User: The target is a DUF732 domain-containing protein from Mycobacteriaceae: MKRLIAGSALALAACGMTAGTANAEPAGSSTQDTTFFRLLTTPDDDGFFITVTNPSLLRTQGLAVCQRMDNGMDGLDAVYGMMADGPYPWDTANSISSAAVVAYCPEHLQD
The starting nanobody, numbered sequentially along its chain, is: QVQLVESGGGLVQAGGSLRLSCAASGSIRITIMSGWYRQAPGKQRELVATINILGITNYADSVKGRFTISRDNAKNTVYLQMNSLKPEDTAVYYCRHLPFEDGEIVSYWGQGTQVTVSS

The two are predicted to dock like this:
């Protein structure tokens, strides 16, 4: 299927957990971001991977997957939402959504 | 170090059913995809069914509607329910786990279990 090319990477180091509990920022630590982009850019057995040209946008879209599932969507519905966000073809949306759940919301791996 | 142990294979008559299990021994925390593959003598190994981390499944056309893949994440075990078996399903069945470890996708294969479907 299709691969999606998205933005250039600019690294940042958001150190430590913030103290502010009143504003629970989206769960996007630098470790979680590293896991997310490694999953997307590591070729699978068919050689499929995603070239990231807009990491800030893609990170935001990945976190939206977790928000959808927090709101009660299942994995299939989250993939359909990702398809609309890009828009992305199915294989790309499935890969981004899978990586997002692994990196940002692994609690949803158990349904 | 992870070992995959398949079970549930055997001899069955056409029209029968088998349930294959594949349990991971060792520490696997996140599995991106698990699957079943099969290889008949003189043929290439072919995909039978996969289930990804989101629970989305994929099946070879030859088994759709007859086989069902499922997974128990608490046990790190993947299953293949095989119904309406045909002699053409005779093969060695291999399970596969594709975990994500330390920034890499690592592929583990089982030793294989024989499924023989007699007419």
């Amino acid at each position: 299927m299709k691969r999606l090319i998205a933005g250039s990477a600019l690294a940042l180091a958001a150190c430590g957990m913030t103290a502010g509990t009143a504003n629970a920022e989206p769960a996007g630590s630098s470790t979680q971001d590293t896991t997310f982009f490694r999953l997307l850019t590591t070729p699978d057995d068919d050689g499929f991977f995603i070239t990231v040209t807009n990491p800030s946008l893609l990170r935001t879209q990945g976190l939206a997957v977790c928000q959808r599932m927090d709101n009660g969507m299942d994995g299939l519905d989250a993939v359909y939402g990702m398809m609309a966000d890009g828009p992305y073809p199915w294989d790309t949306a499935n890969s981004i959504s899978s990586a997002a759940v692994v990196a940002y919301c692994p609690e949803h791996l158990q349904d | 170090q992870v070992q995959l142990v398949e079970s549930g294979g055997g001899l069955v008559q056409a029209g029968g059913s088998l349930r294959l299990s594949c349990a991971a021994s060792g520490s696997i925390r996140i599995t991106i995809m698990s699957g079943w593959y099969r290889q008949a003598p003189g043929k290439q190994r072919e995909l039978v069914a996969t289930i990804n981390i989101l629970g989305i499944t994929n099946y070879a056309d030859s088994v759709k509607g007859r086989f069902t893949i499922s997974r128990d994440n608490a046990k790190n075990t993947v299953y293949l329910q095989m119904n309406s078996l045909k002699p053409e399903d005779t093969a060695v069945y291999y399970c596969r786990h594709l975990p994500f470890e330390d920034g890499e996708i690592v592929s583990y294969w089982g030793q294989g279990t024989q499924v023989t479907v007699s007419s």
How does it sit on the target?

Advisor: It has no reliably predicted position. All structures and binding effects here are computed by a model, not measured in a laboratory.

User: What does D102->Y in CDR3 do?

Advisor: Predicted affinity is about unchanged. The tyrosine only grazes target R38, and the starting design stays.

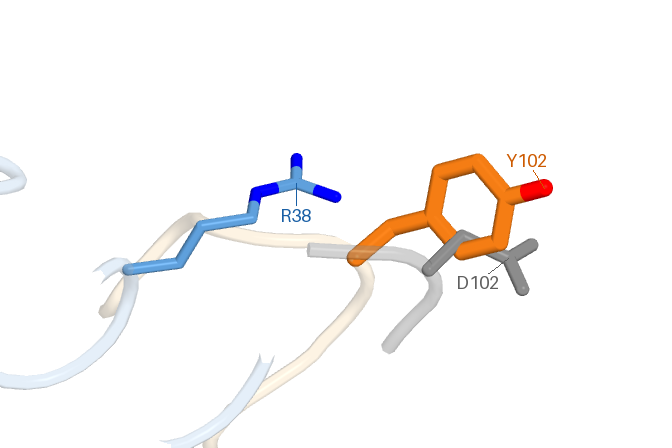
D102->Y near target R38, with the old side chain gray, the new one orange and target residues blue. Only one of the repeated predictions is pictured each time, with dashes for its possible hydrogen bonds; the text goes by what most predictions agree on, which may be fewer bonds.

User: And I32->V + G55->R + V106->L, one in each CDR?

Advisor: This mutant performs much like the start in silico and is not kept. Binder V32 brushes target L39, binder R55 hydrogen-bonds to the backbone of target D111, and binder L106 finds no lasting partner.

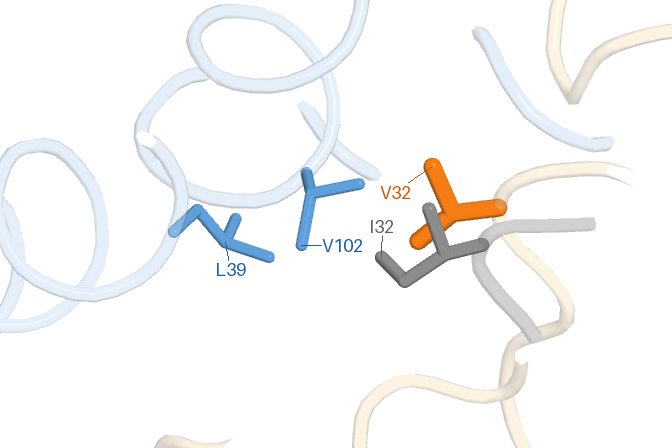
I32->V with target L39 and V102.

User: What about S107->R in CDR3?

Advisor: Predicted affinity rises sharply. The arginine forms a salt bridge with target D45 and a hydrogen bond to the backbone of target P43. Long, positive and rich in hydrogen-bond donors, it plausibly anchors the previously unplaced binder on this acidic loop. This becomes the best design so far, the base for further mutations.

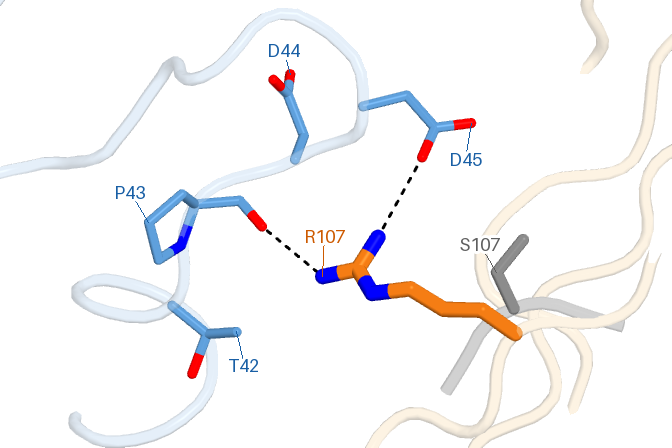
S107->R with target T42, P43, D44 and D45.

User: How does I32->N + G103->D + I105->F compare?

Advisor: It badly underperforms in silico, with no dependable pose. Previously, binder I32 grazed target L39 and V102, the backbone of binder G103 hydrogen-bonded to target R38, and binder I105 lay against target L39 and T42. Added polarity or bulk may disturb this largely nonpolar patch, but no single mutation can be blamed.

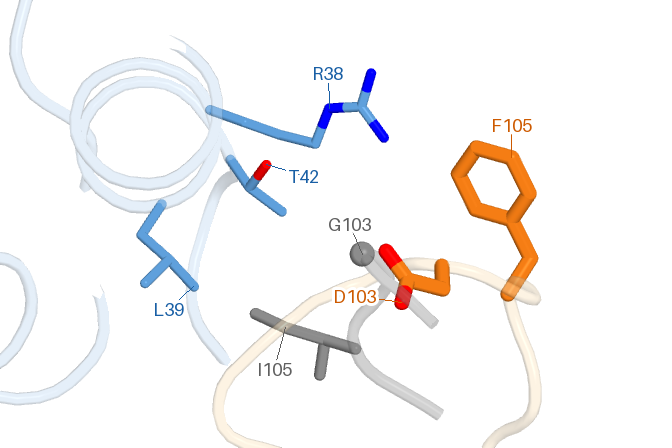
I105->F + G103->D overlaid on the earlier pose, with target R38, L39 and T42.

User: What happens with I53->V + E101->I + V106->R?

Advisor: These are predicted to strengthen binding greatly. In CDR2, the smaller V53 keeps isoleucine's contacts with target S98 and L109 and adds target V102, while binder I56 loses target V79. Neither CDR3 position, 101 or 106, holds a steady contact before or after. Valine may fit more snugly, or the more positive charge may suit an acidic target, but the credit cannot be divided. All three carry forward in the new best design so far.

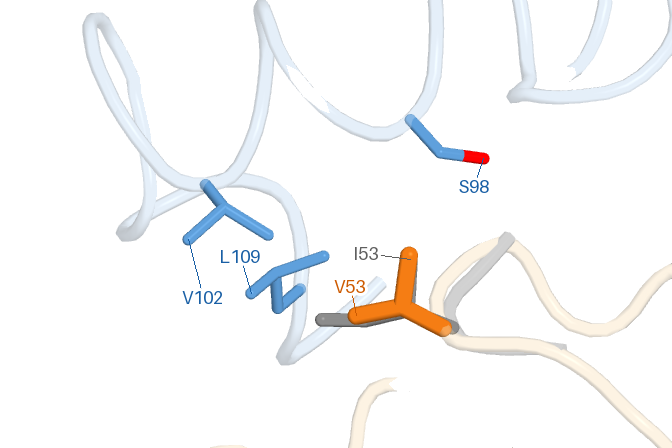
I53->V with target S98, V102 and L109.

User: What does I30->L in CDR1 do?

Advisor: It is expected to hurt, so I30 stays. Both isomers rest on target V102 and L109, so the contacts do not explain the loss; isoleucine's branching may simply fit better.

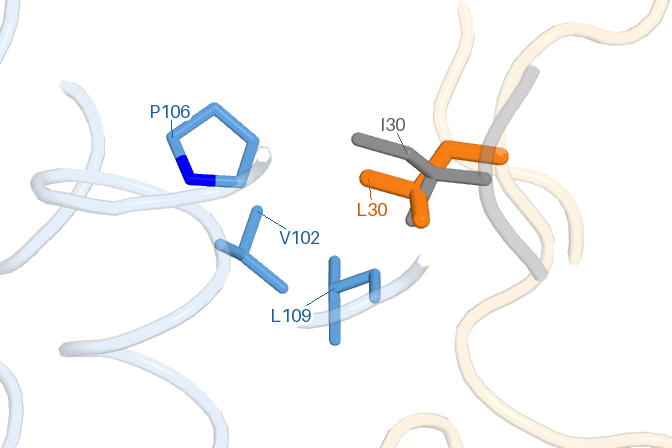
I30->L with target V102, P106 and L109.

User: And R96->P + F100->Y + I105->F in CDR3?

Advisor: Predicted affinity falls steeply, and the pose becomes uncertain. Binder R96 had a salt bridge with target D45, binder F100 nestled against target T35, L39 and V102, and binder I105 met target L39 and T42. Proline cannot replace that charge, while the other two mutations may crowd the nonpolar surface.

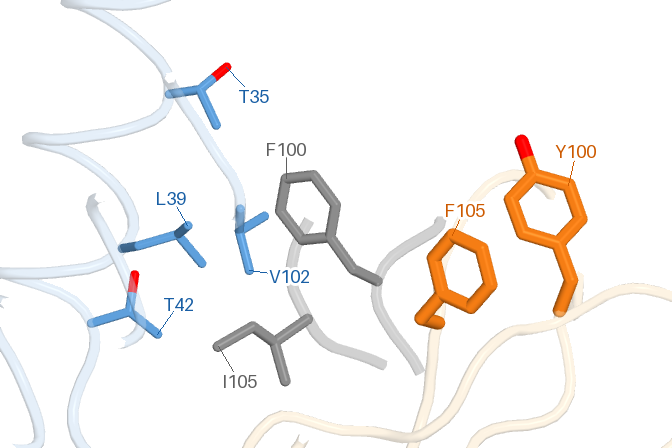
F100->Y + I105->F overlaid on the earlier pose, with target T35, L39, T42 and V102.

User: How does L98->I + I105->M + R107->E fare?

Advisor: It is predicted to weaken binding severely. Binder M105 still covers target L39 and T42, and binder I32 settles onto target V102. However, E107 loses both of arginine's loop bonds, and binder I98 and framework Y37 lose contact with target D45. Putting a negative charge beside an acidic loop is the likeliest cause.

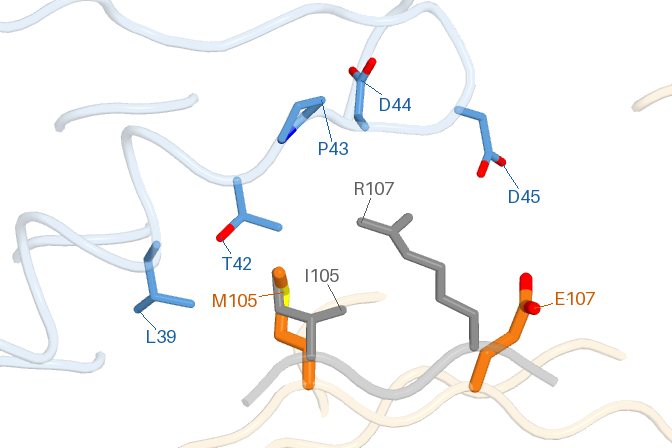
I105->M + R107->E with target L39, T42, P43, D44 and D45.

User: What about N52->D + L98->V + I105->Q?

Advisor: This is expected to hurt greatly, and no trustworthy pose remains. Binder N52, in CDR2, had hydrogen-bonded to target N94, while binder L98 only skimmed target D45. Aspartate lacks asparagine's donor group, and polar glutamine may be a poor partner for target L39.

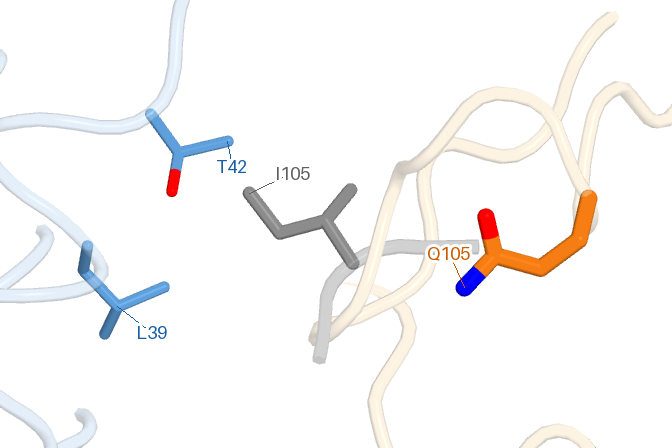
I105->Q overlaid on the earlier pose, with target L39 and T42.

User: And N52->R + G103->D + R107->S?

Advisor: Predicted affinity falls, and the pose shifts. Binder R52 gains a salt bridge with target D91 and lies along target N94 and S95, while binder D103 keeps the backbone bond to target R38. Binder S107 hydrogen-bonds to target D45, but arginine's two bonds are gone, as is binder Y37's. The new contacts apparently cannot offset a looser hold on the loop.

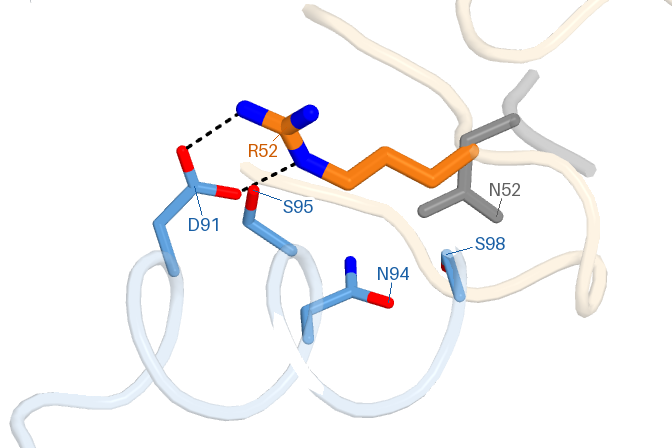
N52->R with target D91, N94, S95 and S98.

User: What does L98->V do alone?

Advisor: It is expected to make little difference and is not kept. The faint touch on target D45 disappears, while binder L54 and I56 pick up target G75 and V79, respectively. This suggests that the mutations at binder 52 and 105 account for the earlier loss involving V98.

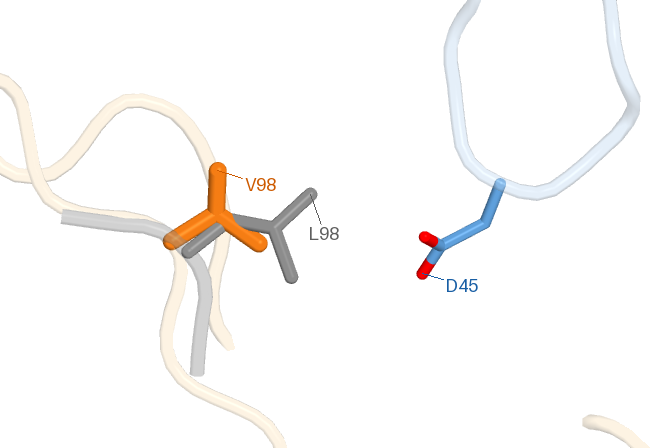
L98->V with target D45.

User: How about R96->E + G103->L + R107->Y?

Advisor: The mutant underperforms by a wide margin in silico. Binder E96 puts like charge beside target D45, binder Y107 merely leans on that aspartate, and binder Y37 loses its bond to it. Binder L103 trades the bond to target R38 for contact with target T35. Losing both salt bridges probably weighs heavily.

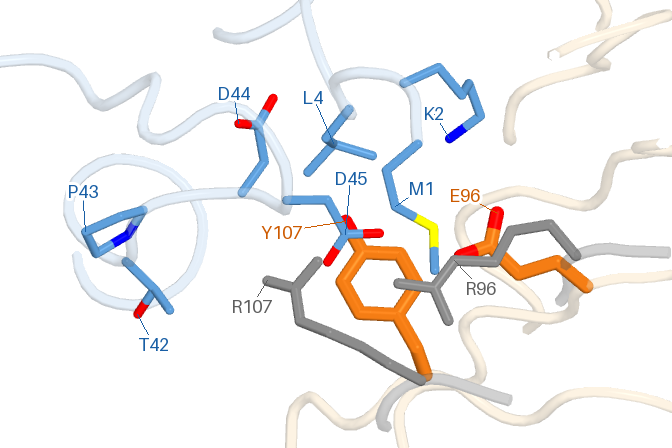
R107->Y + R96->E with target residues including P43, D44 and D45.

User: And L54->F + I56->L + R96->I?

Advisor: Predicted affinity falls drastically, with no clear placement. In CDR2, L54 had fitted against target S97, S98 and V101, and I56 against target L76 and W90. Reshaping both may spoil that fit, but isoleucine at binder 96 also removes a salt bridge to target D45.

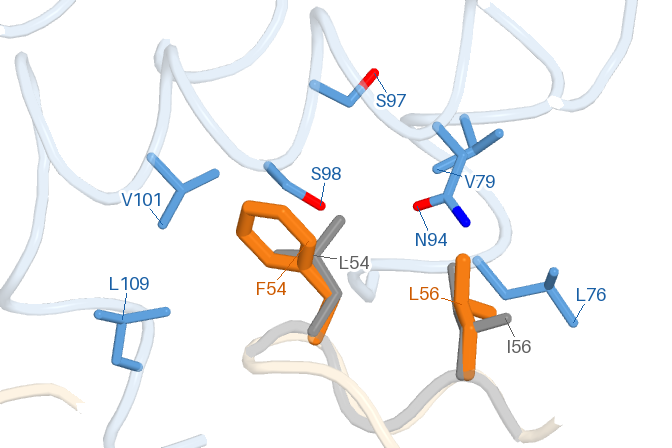
L54->F + I56->L overlaid on the earlier pose, with target residues including L76, S97, S98 and V101.

User: What comes of G55->H + F100->L + R107->D?

Advisor: They are predicted to weaken binding. Binder position 55 still makes no stable contact. The smaller L100 only brushes target T35, L39 and V102, which phenylalanine covered, and binder D107 gives up both loop bonds. Thinner packing and reversed charge could each contribute.

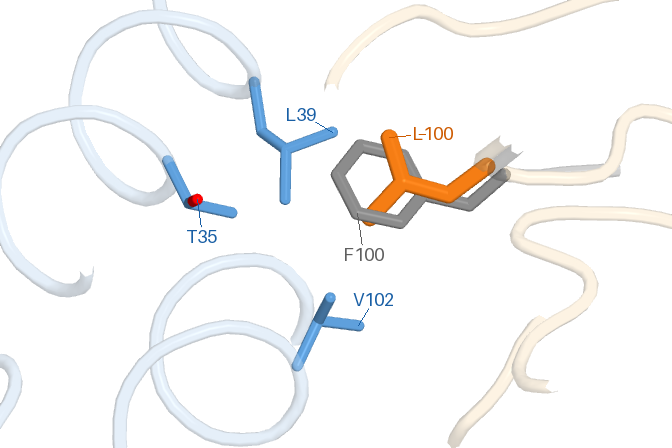
F100->L with target T35, L39 and V102.

User: What about L54->Y by itself?

Advisor: It is expected to hurt considerably. Tyrosine keeps leucine's partners, adds target M69, G75, V79 and L109, and hydrogen-bonds to target S97. Yet binder V53 loses target V102, and binder I105 loses target T42. The ring may wedge its neighbours out of place, so more contacts need not mean a better design.

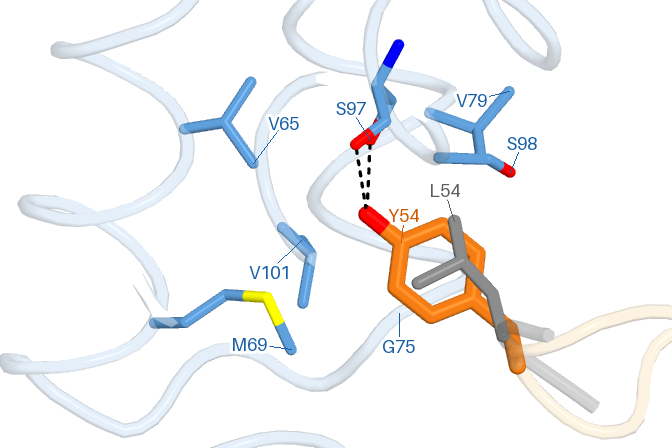
L54->Y with target residues including M69, V79, S97 and V101.

User: And L98->D + I105->L + R107->K?

Advisor: Predicted affinity falls a long way. Binder K107 keeps the salt bridge to target D45 but misses the backbone of target P43. Binder D98 and L105 hold no steady contacts, and binder Y37, I56 and F100 each lose a partner. Positive charge at 107 does not suffice here, though lysine's own effect is not isolated.

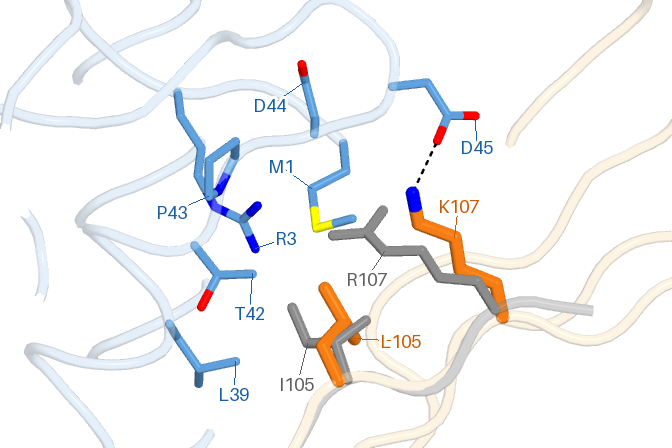
R107->K + I105->L with target residues including L39, T42, P43 and D45.

User: How does I32->L do?

Advisor: It roughly ties the best design so far in silico and is not adopted. Leucine sits more firmly on target L39 and V102, but binder I56 loses target L76, perhaps cancelling the gain.

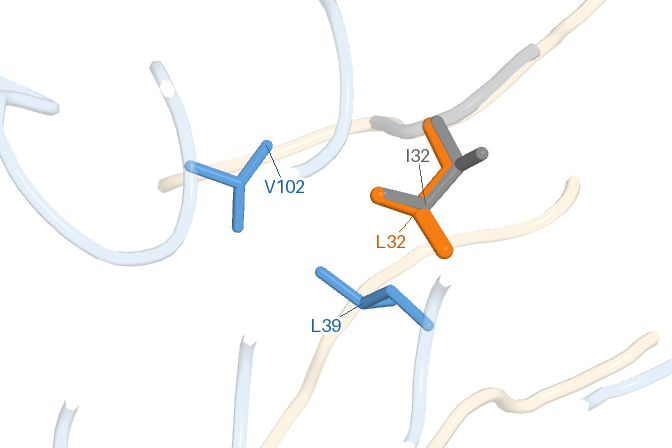
I32->L with target L39 and V102.

User: And I30->S?

Advisor: This is predicted to weaken binding. Small, polar serine loses target V102 and hardly reaches target L109, and binder I56 and F100 also shed contacts. Binder R29 gains a salt bridge with target D111 and a bond to the backbone of target P106, but these seem not to replace the nonpolar packing.

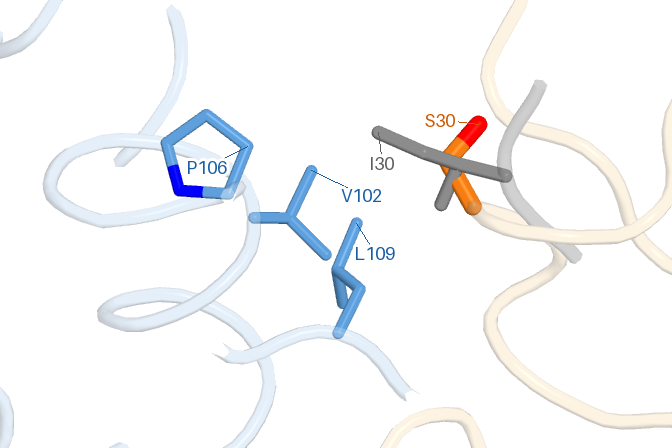
I30->S with target V102, P106 and L109.

User: Which design is best overall?

Advisor: The one carrying I53->V + E101->I + V106->R + S107->R. It far outperforms the start in silico, with a confidently predicted interface. Its sequence is: QVQLVESGGGLVQAGGSLRLSCAASGSIRITIMSGWYRQAPGKQRELVATINVLGITNYADSVKGRFTISRDNAKNTVYLQMNSLKPEDTAVYYCRHLPFIDGEIRRYWGQGTQVTVSS

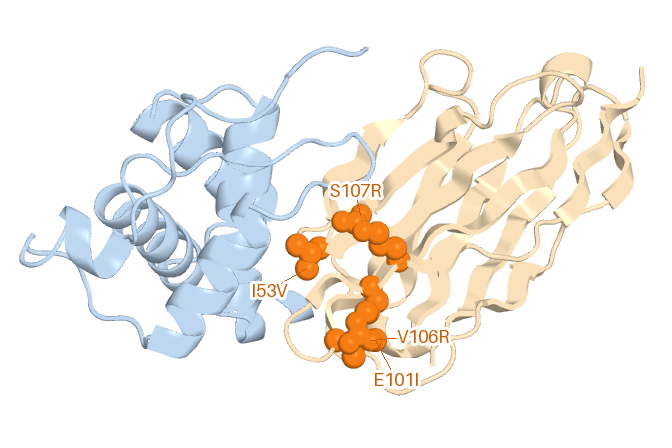
The final complex, with the target pale blue, the binder pale orange and side chains differing from the start as orange spheres.

User: What does this target want from a binder?

Advisor: The predictions favor positive, hydrogen-bonding partners for its acidic loop. Binder R107, the one mutation that helps in isolation, grips target D45 and the backbone of P43. Binder R96, Y37 and M33 also gather around that aspartate.

On the target's helices, they favor closely fitting nonpolar side chains: binder I30 and V53 on target V102 and L109, binder F100 and I105 around target L39, binder L54 on target S97, S98 and V101, and binder I56 on target L76 and W90. Binder N52 and the G103 backbone add hydrogen bonds to target N94 and R38, respectively. Binder positions 32 and 98 tolerate the conservative swaps tried alone.

The predictions disfavor tyrosine at binder 54 and leucine or serine at 30. With less certainty, since those mutations come in groups, they also argue against replacing I105 or either arginine at the loop, especially with acidic residues facing target D45.